How does a small protein hold a surface that is greasy in one place and charged in the next? On this target, the side chains of V41, V95, I88, W86, L109, L112 and W113 offer oil-like surface that is best covered by something equally water-shy. Close by sit two acids, E79 and D90, and stretches of exposed backbone whose polar groups want hydrogen-bonding partners. A binder has to serve both needs at once.

The target is the ribosomal silencing factor RsfS from Flavobacteriales, a protein family known for keeping the two ribosomal subunits apart.

Target sequence: MAGKTTKKEKEALLNTIIHGLQEVKGKDIVVLDLEKIPNAVCSKFIICHGDSNVQVESLAESVEKETREQLNERPIHREGMANAEWIILDYFNIVVHIFQRSSREFYDLERLWADAPSHQVDYQI

The binder is a 64-residue miniprotein whose two helices, joined by a loop, both face the target.

Starting binder sequence: MSEEVKEEIERKKRKLKALEKKLEEFKQAIEEGGKDPDEFPPFFRLFEYRIKEVEEEIEELEKQ

Predicted structure:
């Protein structure tokens, strides 16, 4: 049955990733919705930043831990782990971008998809 | 080769072109920002993986 990944399963992965970023105090968490963009690389980007290479690494580790423990999900590719200026965790339909602050400002990834709907995730108090 | 397979190949070729175009847009933005083009930021590898997957799918379909 083609397309069996449910909206519920996609939302669970999204929420679990966001929780992992929040646990390590990821900053300015933004979700870009690419679903209406034809032939896009994935369905969603999740973008955030940390203030140091150590925090960026910790953010990535937290996301991987939470997705593994809660959903038994692992990224199919991981990039940028060595210097942690920009880490990508590729979950195929959802791609997580964890930047150091200066790298986020320099690459301005959100500009390449400025027409895509986006929202910033608020922290629970 | 069936018409369904030919249509699938064309859809994948369109996806391939879209991925290549977006990657080129990103490369140009990096070069305009003064970064060394020999560096491979993680974003290139994301697109390289997707492009390679689509190319392999096209090759598999063309063997039919």
């Amino acid at each position: 049955m083609a397309g069996k990944t449910t909206k519920k399963e996609k939302e669970a992965l999204l929420n679990t990733i966001i929780h992992g970023l929040q646990e390590v105090k990821g900053k300015d968490i933004v979700v870009l919705d690419l679903e209406k963009i034809p032939n896009a690389v994935c369905s969603k980007f999740i973008i955030c930043h940390g203030d140091s290479n150590v925090q960026v690494e910790s953010l990535a580790e937290s996301v991987e831990k939470e997705t593994r423990e809660q959903l038994n999900e692992r990224p199919i590719h991981r990039e940028g782990m060595a210097n942690a200026e920009w880490i990508i965790l590729d979950y195929f339909n959802i791609v997580v971008h964890i930047f150091q602050r200066s790298s986020r400002e320099f690459y301005d990834l959100e500009r390449l998809w400025a027409d895509a709907p986006s929202h910033q995730v608020d922290y629970q108090i | 080769m069936s018409e369904e397979v030919k249509e699938e190949i064309e859809r994948k070729k369109r996806k391939l072109k879209a991925l290549e175009k977006k990657l080129e847009e990103f490369k140009q933005a990096i070069e305009e920002g003064g970064k060394d083009p020999d560096e491979f930021p993680p974003f290139f590898r994301l697109f390289e993986y997707r492009i390679k997957e689509v190319e392999e799918e096209i090759e598999e379909l063309e063997k039919q």

Everything below, structures and outcomes alike, is a computer estimate drawn from modelled interfaces; nothing has been measured in a laboratory. Each design is compared with the parent sequence, meaning the best design so far.

## Positions 42 and 43

What happens with P to Y at position 42 and F to L at position 43? The pair is predicted to be strongly deleterious, so the parent sequence stays. Both residues sit at the start of binder helix 2. In the parent, P42 touches target E79, W86 and I88, while F43 reaches F45, W86, H97, L109 and W113. The model finds no reliable placement for the variant. Leucine is smaller than phenylalanine and has no ring, so it may fill this aromatic-lined site poorly, but the two changes can't be separated.

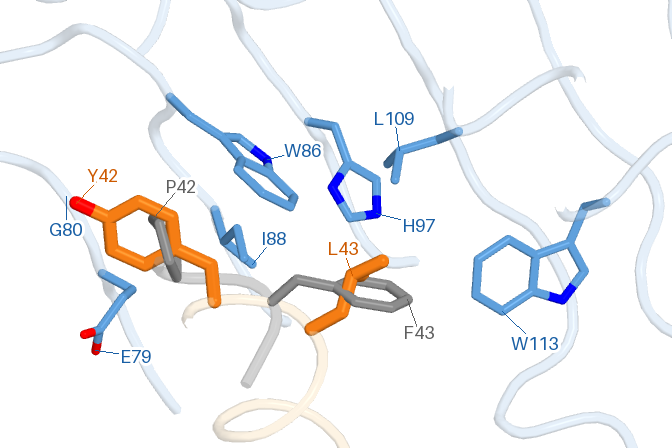
Substitutions P42Y and F43L near target residues E79, G80, W86, I88, H97, L109 and W113, with the old side chains gray, the new ones orange and the target blue. In every panel, a dashed line is a polar contact in that particular model; a bond that most other predictions lack is treated as absent in the text.

## Positions 26, 45 and 46

How does the binder respond to F to L at position 26, R to E at position 45 and L to V at position 46? The modelled interaction gets much weaker, and the parent is kept. F26, on helix 1, covers W86, Y107 and L112. On helix 2, R45 forms a salt bridge with target E79, and L46 rests against V41 and V95. The variant's new contacts can't be read with confidence. One likely problem is that E45 would put a negative charge near the negative E79.

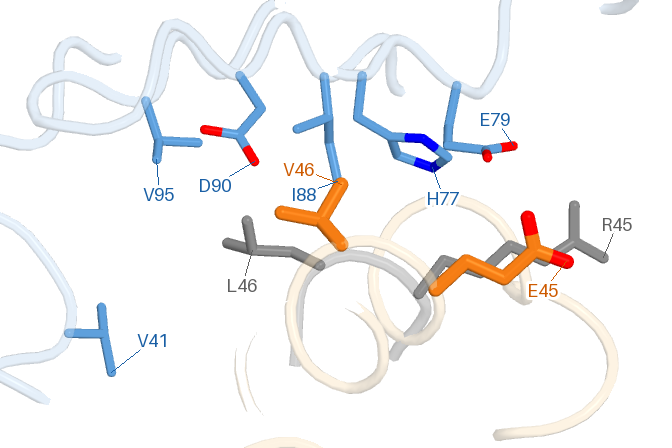
Substitutions R45E and L46V near target residues V41, H77, E79, I88, D90 and V95.

## Positions 14, 25 and 50

What if R becomes Y at position 14, E becomes L at position 25 and R becomes M at position 50? This design is predicted to be strongly deleterious and is set aside. R14 and E25, on helix 1, make only slight contact with N39 and L112. R50, on helix 2, does far more: a salt bridge with D90, hydrogen bonds to the backbone of V41 and F92, and packing against both. No trustworthy pose emerges for the variant, but uncharged methionine cannot form that salt bridge, which may be part of the loss.

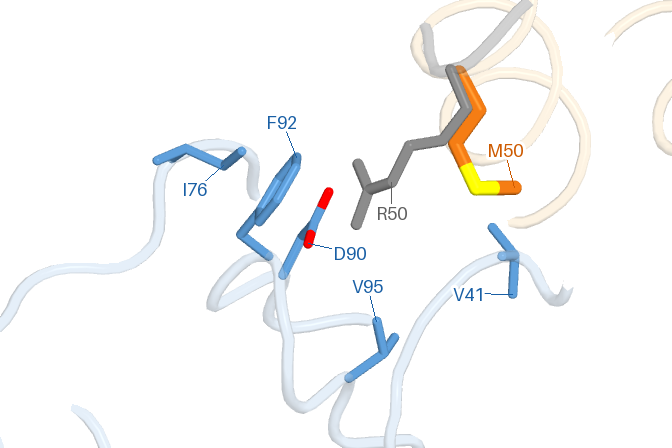
Substitution R50M, laid onto the parent's pose, near target residues V41, I76, D90, F92 and V95.

## Positions 43 and 46

What do F to Y at position 43 and L to F at position 46 do together? They are predicted to be beneficial, and both carry forward into a new parent sequence. Y43 still packs on W86, H97 and L109, and now hydrogen-bonds to W113. F46 keeps V41 and V95 and adds I88 and D90. The larger ring at position 46 probably covers more of the greasy surface, though the pair doesn't show how much each change contributes.

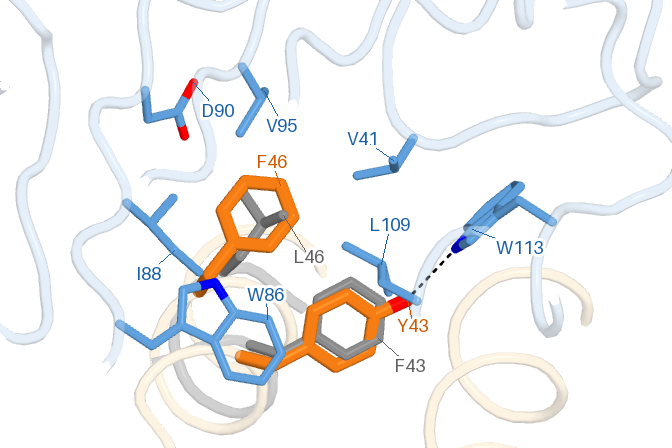
Substitutions F43Y and L46F near target residues V41, W86, I88, D90, V95, L109 and W113.

## Positions 19, 45 and 46

Can the new parent take L to E at position 19, R to K at position 45 and F to L at position 46? The combination is predicted to be strongly deleterious, and the parent stands. L19, on helix 1, lies against target V41; R45 touches E79; F46 spans V41, I88, D90 and V95. The variant's pose is too uncertain to compare. A charged glutamate facing V41 is a plausible cost, as is the smaller side chain at position 46.

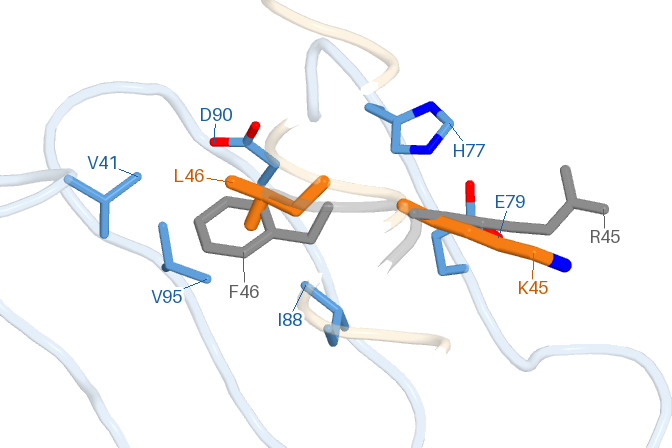
Substitutions R45K and F46L near target residues V41, H77, E79, I88, D90 and V95.

## Positions 26 and 49

What follows from F to P at position 26 and Y to H at position 49? The modelled interaction becomes much weaker, so neither is kept. Here the contacts can be followed. P26 retains L112 but loses W86 and Y107. H49, on helix 2, still packs on H77 and gains a hydrogen bond to E79. That gain evidently doesn't rescue the design, and the loss of phenylalanine's bulk may matter more.

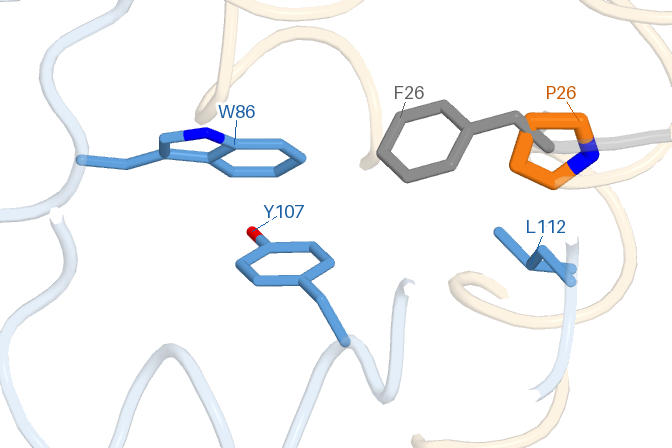
Substitution F26P near target residues W86, Y107 and L112.

## Positions 15, 28 and 45

What is the effect of K to Y at position 15, Q to A at position 28 and R to G at position 45? The trio is predicted to be beneficial, and all three substitutions join the parent. On helix 1, K15 had touched N39; Y15 instead packs on V41 and hydrogen-bonds to its backbone. Position 28 has no steady target contact either way, and G45 only grazes H77 and E79. Nearby, K22 swaps a hydrogen bond to L112's backbone for packing on N39 and V41. Tyrosine can offer both a ring and a polar group, which may help, but no single change can claim the gain.

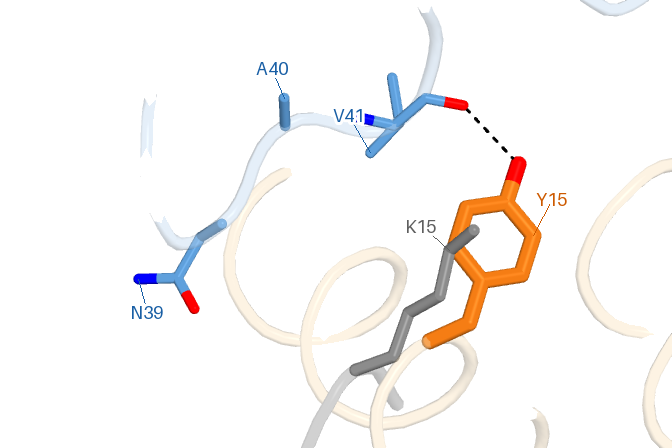
Substitution K15Y near target residues N39, A40 and V41.

## Positions 26 and 41

How does the parent cope with F to V at position 26 and P to K at position 41? Poorly: the pair is predicted to be strongly deleterious, and the parent is unchanged. V26 merely brushes L112, where F26 had covered W86, Y107 and L112. In the loop, P41 had packed on W86 and Y107, while K41 has no steady contact. Neighboring F40 moves onto both aromatics, apparently without making up the difference. Valine is probably too small for the space phenylalanine fills.

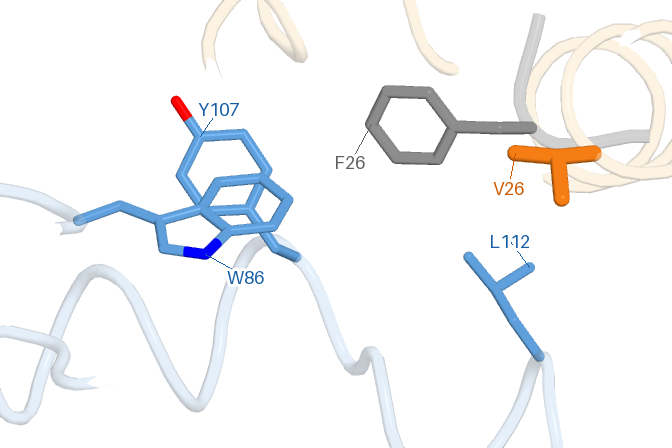
Substitution F26V near target residues W86, Y107 and L112.

## Positions 35, 42 and 45

What about K to S at position 35, P to L at position 42 and G to K at position 45? This set is predicted to be strongly deleterious and is not adopted. K35, in the loop, lies against F106; P42 contacts E79, W86 and I88; G45 hardly meets the target. The variant has no dependable pose. Serine is much shorter than lysine and may not reach F106, but the contacts leave the roles of the other two open.

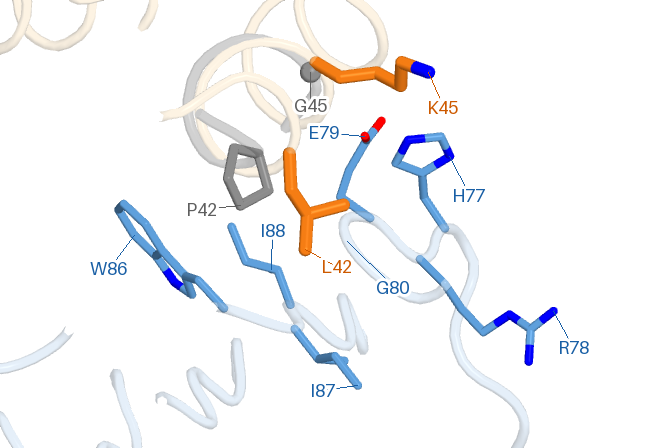
Substitutions P42L and G45K, laid onto the parent's pose, near target residues H77, R78, E79, G80, W86, I87 and I88.

## Positions 18 and 33

Does it matter if A becomes S at position 18 and G becomes M at position 33? The pair is predicted to be neutral, and the parent sequence remains the reference. Both positions are on helix 1. S18 keeps A18's packing on N39 and adds a hydrogen bond to it, while M33 gains contact with F106 and Y107. The contacts don't explain why these additions bring no predicted benefit; a longer contact list need not mean a stronger interaction.

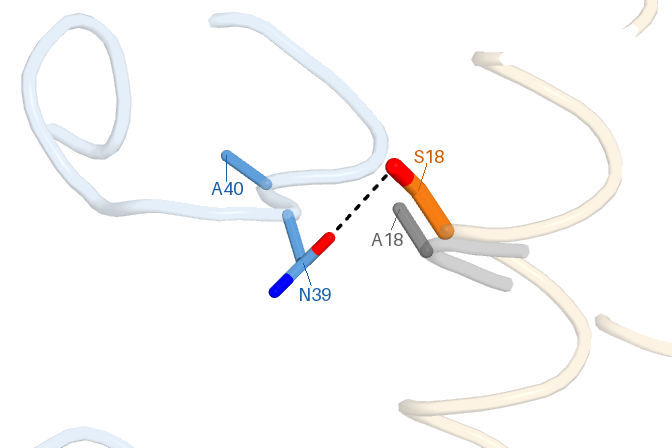
Substitution A18S near target residues N39 and A40.

## Positions 41 and 50

What do P to Y at position 41 and R to D at position 50 do? They are predicted to be strongly deleterious, so both are dropped. P41 packs on W86 and Y107. R50 pairs with D90 and hydrogen-bonds to the backbone of V41 and F92. Although the variant's pose is unclear, aspartate would set a negative charge against D90 in place of a positive one, a likely source of repulsion.

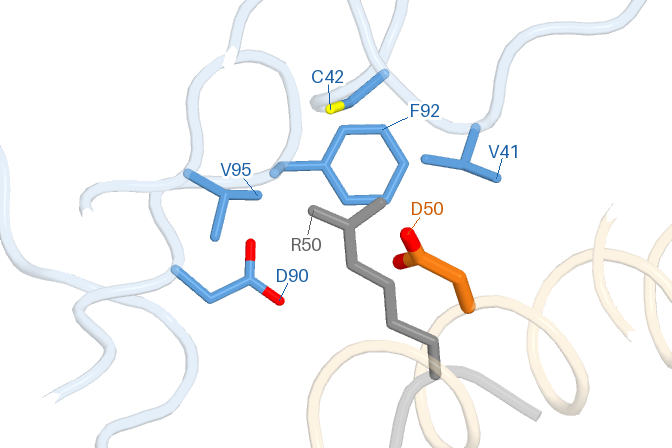
Substitution R50D near target residues V41, C42, D90, F92 and V95.

## Positions 15, 22 and 32

What changes with Y to A at position 15, K to R at position 22 and E to T at position 32? The modelled interaction gets much weaker, and the parent holds. A15 loses the packing on V41 and the hydrogen bond to its backbone. R22 keeps W113 but gives up N39 and V41. Position 32 has no steady contact before or after. Alanine is simply too small to replace what tyrosine does, which may account for some of the drop.

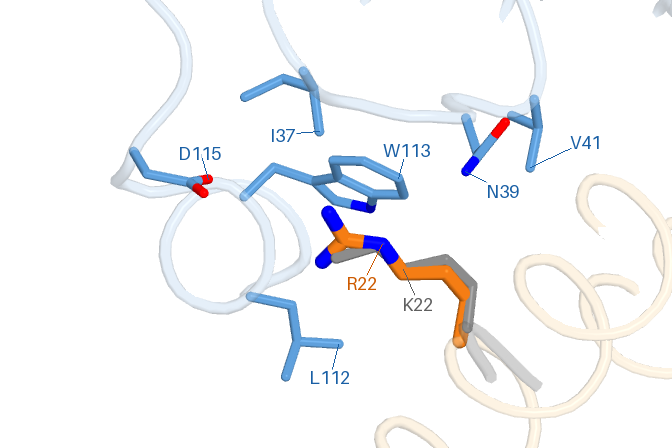
Substitution K22R near target residues I37, N39, V41, L112, W113 and D115.

## Positions 22, 49 and 50

Can K to H at position 22, Y to S at position 49 and R to W at position 50 be accommodated? The trio is predicted to be strongly deleterious and goes no further. In the parent, K22 touches N39, V41 and W113; Y49 packs on I76 and H77 and hydrogen-bonds to I76's backbone; R50 holds D90. The variant can't be placed reliably. Tryptophan is large but uncharged, so it cannot replace the salt bridge to D90.

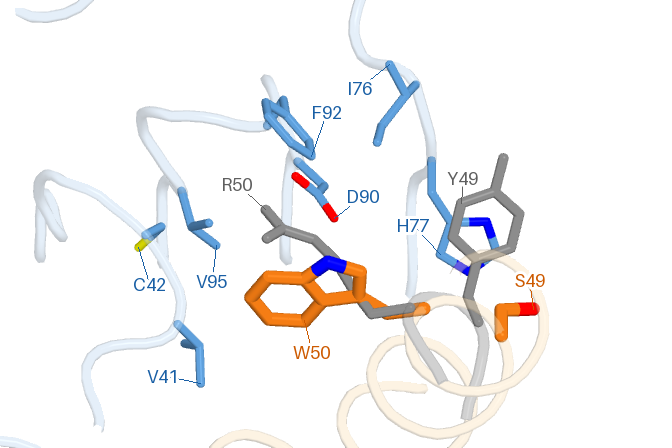
Substitutions Y49S and R50W, laid onto the parent's pose, near target residues V41, C42, I76, H77, D90, F92 and V95.

## Positions 26, 35 and 46

What if F becomes Q at position 26, K becomes D at position 35 and F becomes M at position 46? The result is predicted to be strongly deleterious, and the parent is retained. Q26 leaves W86, Y107 and L112 for W113, which it packs on and hydrogen-bonds. D35 loses F106. M46 keeps I88 and V95 but not V41 or D90. A polar glutamine is probably a weak substitute for a greasy ring, though three changes are mixed here.

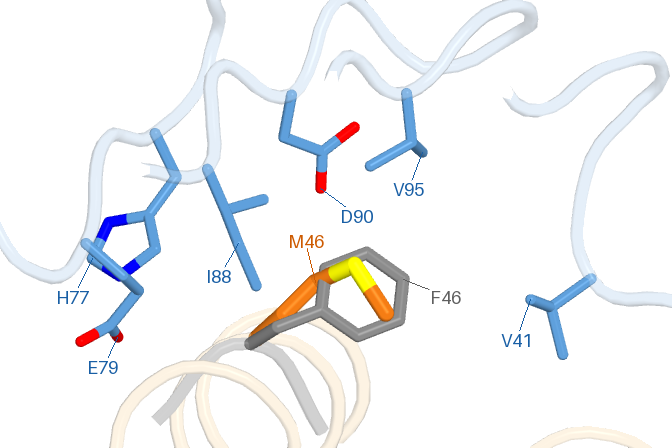
Substitution F46M near target residues V41, H77, E79, I88, D90 and V95.

## Positions 21, 46 and 50

How do K to R at position 21, F to M at position 46 and R to K at position 50 fare? They are predicted to be strongly deleterious together, leaving the parent in place. K21, on helix 1, scarcely meets N39, whereas F46 and R50 are both well engaged. No firm pose is available for the variant. Lysine preserves the positive charge opposite D90, so charge alone may not be enough at position 50, but M46 could equally be to blame.

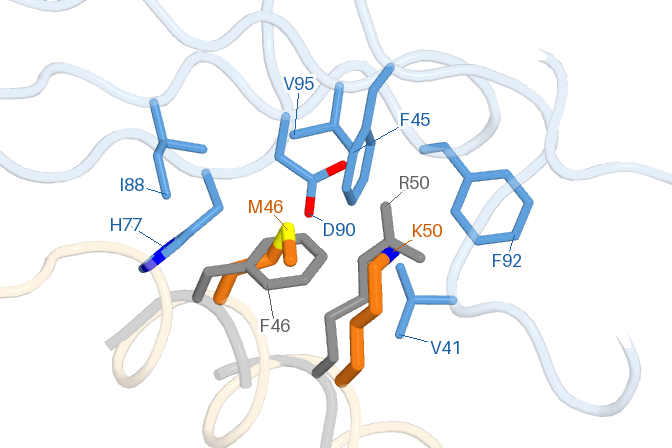
Substitutions F46M and R50K near target residues V41, F45, H77, I88, D90, F92 and V95.

## Positions 35 and 49

What comes of K to P at position 35 and Y to R at position 49? The pair is predicted to be strongly deleterious and is not carried on. K35 packs on F106, and Y49 on I76 and H77, with a hydrogen bond to I76's backbone. The variant's arrangement stays unresolved. Arginine lacks tyrosine's ring and brings a charge beside greasy I76, a possible penalty that can't be untangled from the loop change.

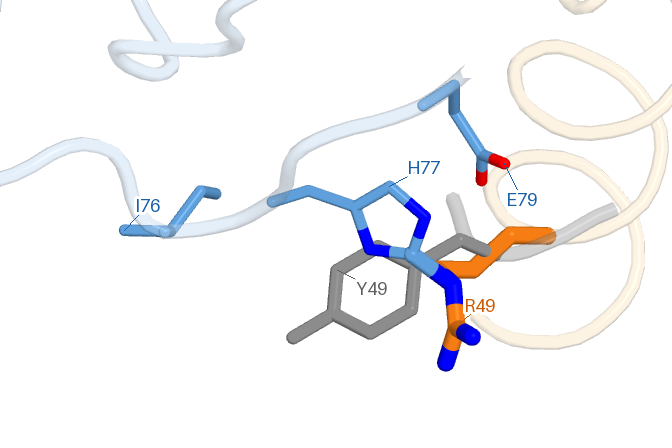
Substitution Y49R near target residues I76, H77 and E79.

## Positions 18, 41 and 50

Will the parent accept A to R at position 18, P to I at position 41 and R to Y at position 50? The prediction is strongly deleterious, and the parent persists. A18 sits against N39, P41 against W86 and Y107, and R50 at D90 and the backbone of V41 and F92. The variant gives no clear pose. Arginine is far bulkier than alanine and may crowd position 18, while Y50 lacks the charge that pairs with D90.

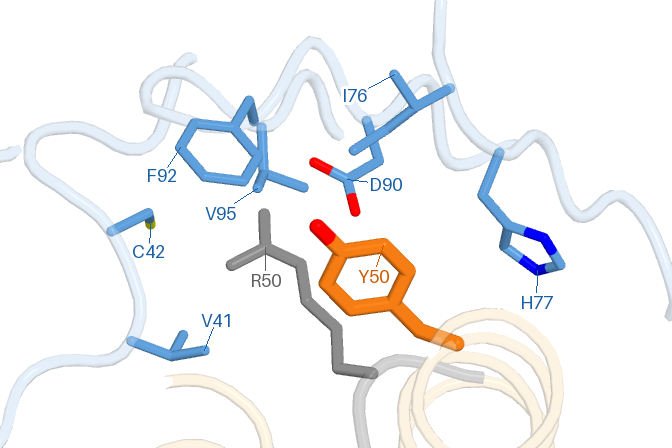
Substitution R50Y near target residues V41, C42, I76, H77, D90, F92 and V95.

## Positions 22 and 32

What do K to M at position 22 and E to W at position 32 bring? The modelled interaction gets much weaker, so the parent survives intact. M22 still packs on V41 and W113 but loses N39. W32, like E32, has no steady target contact. Other losses appear nearby: P41 leaves W86, Y43 drops its hydrogen bond to W113, and F46 leaves V41. Methionine lacks lysine's charge, but the contacts don't show whether that drives the decline.

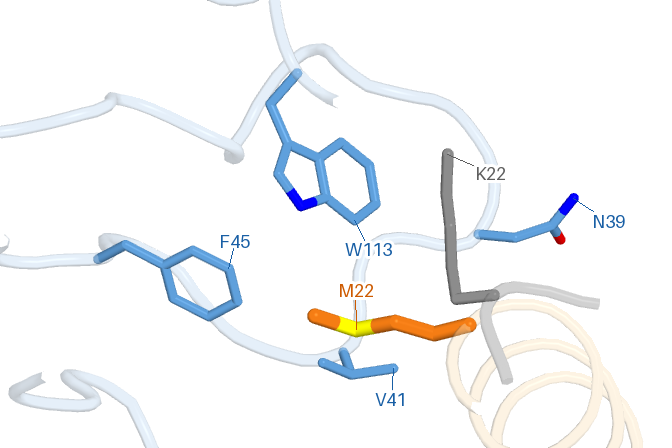
Substitution K22M near target residues N39, V41, F45 and W113.

## Positions 22, 43 and 46

What is the outcome of K to R at position 22, Y to L at position 43 and F to L at position 46? Together they are predicted to be strongly deleterious, and the parent is unaltered. R22 gains a hydrogen bond to P38's backbone but loses N39. L43 keeps W86 and I88 and packs on W113, yet loses F45, H97, L109 and the hydrogen bond. L46 retains only D90. Two smaller, ringless side chains probably leave greasy surface uncovered.

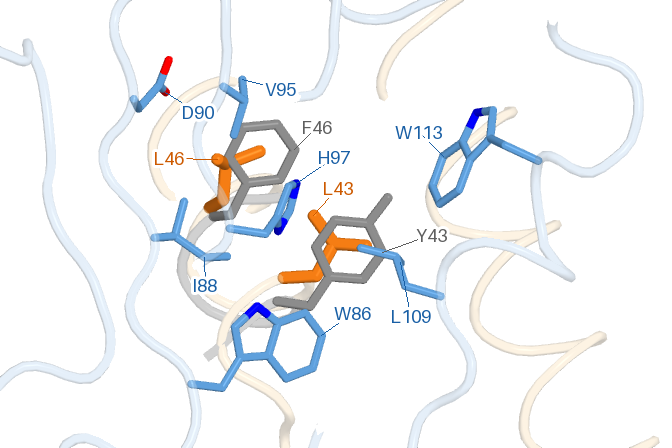
Substitutions Y43L and F46L near target residues W86, I88, D90, V95, H97, L109 and W113.

## What this target wants from a binder

The best design is the parent that emerged from the Y15, A28 and G45 combination, built on Y43 and F46. It is predicted to bind far more strongly than the starting binder.

Best binder sequence: MSEEVKEEIERKKRYLKALEKKLEEFKAAIEEGGKDPDEFPPYFGFFEYRIKEVEEEIEELEKQ

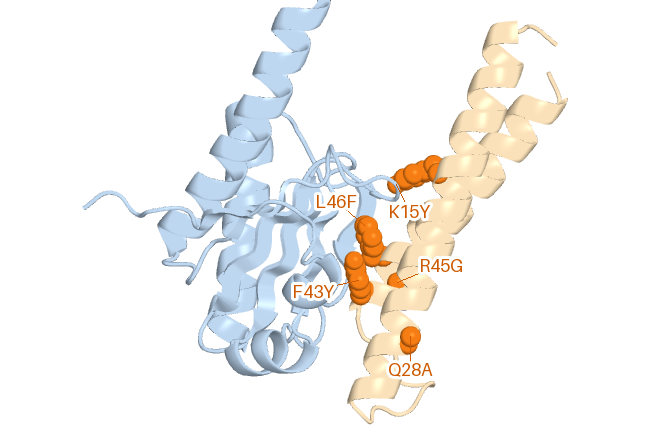
The whole complex, with the target pale blue, the binder pale orange and the side chains that differ from the starting binder shown as orange spheres.

The predictions favor aromatic side chains at the greasy center. Position 26 looks best as phenylalanine, against W86, Y107 and L112; leucine, valine, proline and glutamine all appear in weakened designs. Position 43 favors tyrosine, and leucine fails there twice. Position 46 favors phenylalanine over leucine or methionine. Tyrosine also seems to suit positions 15 and 49, near V41 and I76.

Position 50 favors arginine, which meets D90 and nearby backbone; none of its five replacements, lysine included, appears in a successful design. Lysine is likewise the safer choice at 22 and 35, and proline at 41 and 42. Position 18 seems to tolerate serine, but perhaps not bulky arginine. Glycine is acceptable at position 45.

What should be avoided? The predictions argue against negative charge near E79 or D90, charge against V41, and shrinking the central aromatics. Nearly every lesson comes from substitutions made together, so each position's share remains uncertain. Changing one position at a time would be the clearest next test.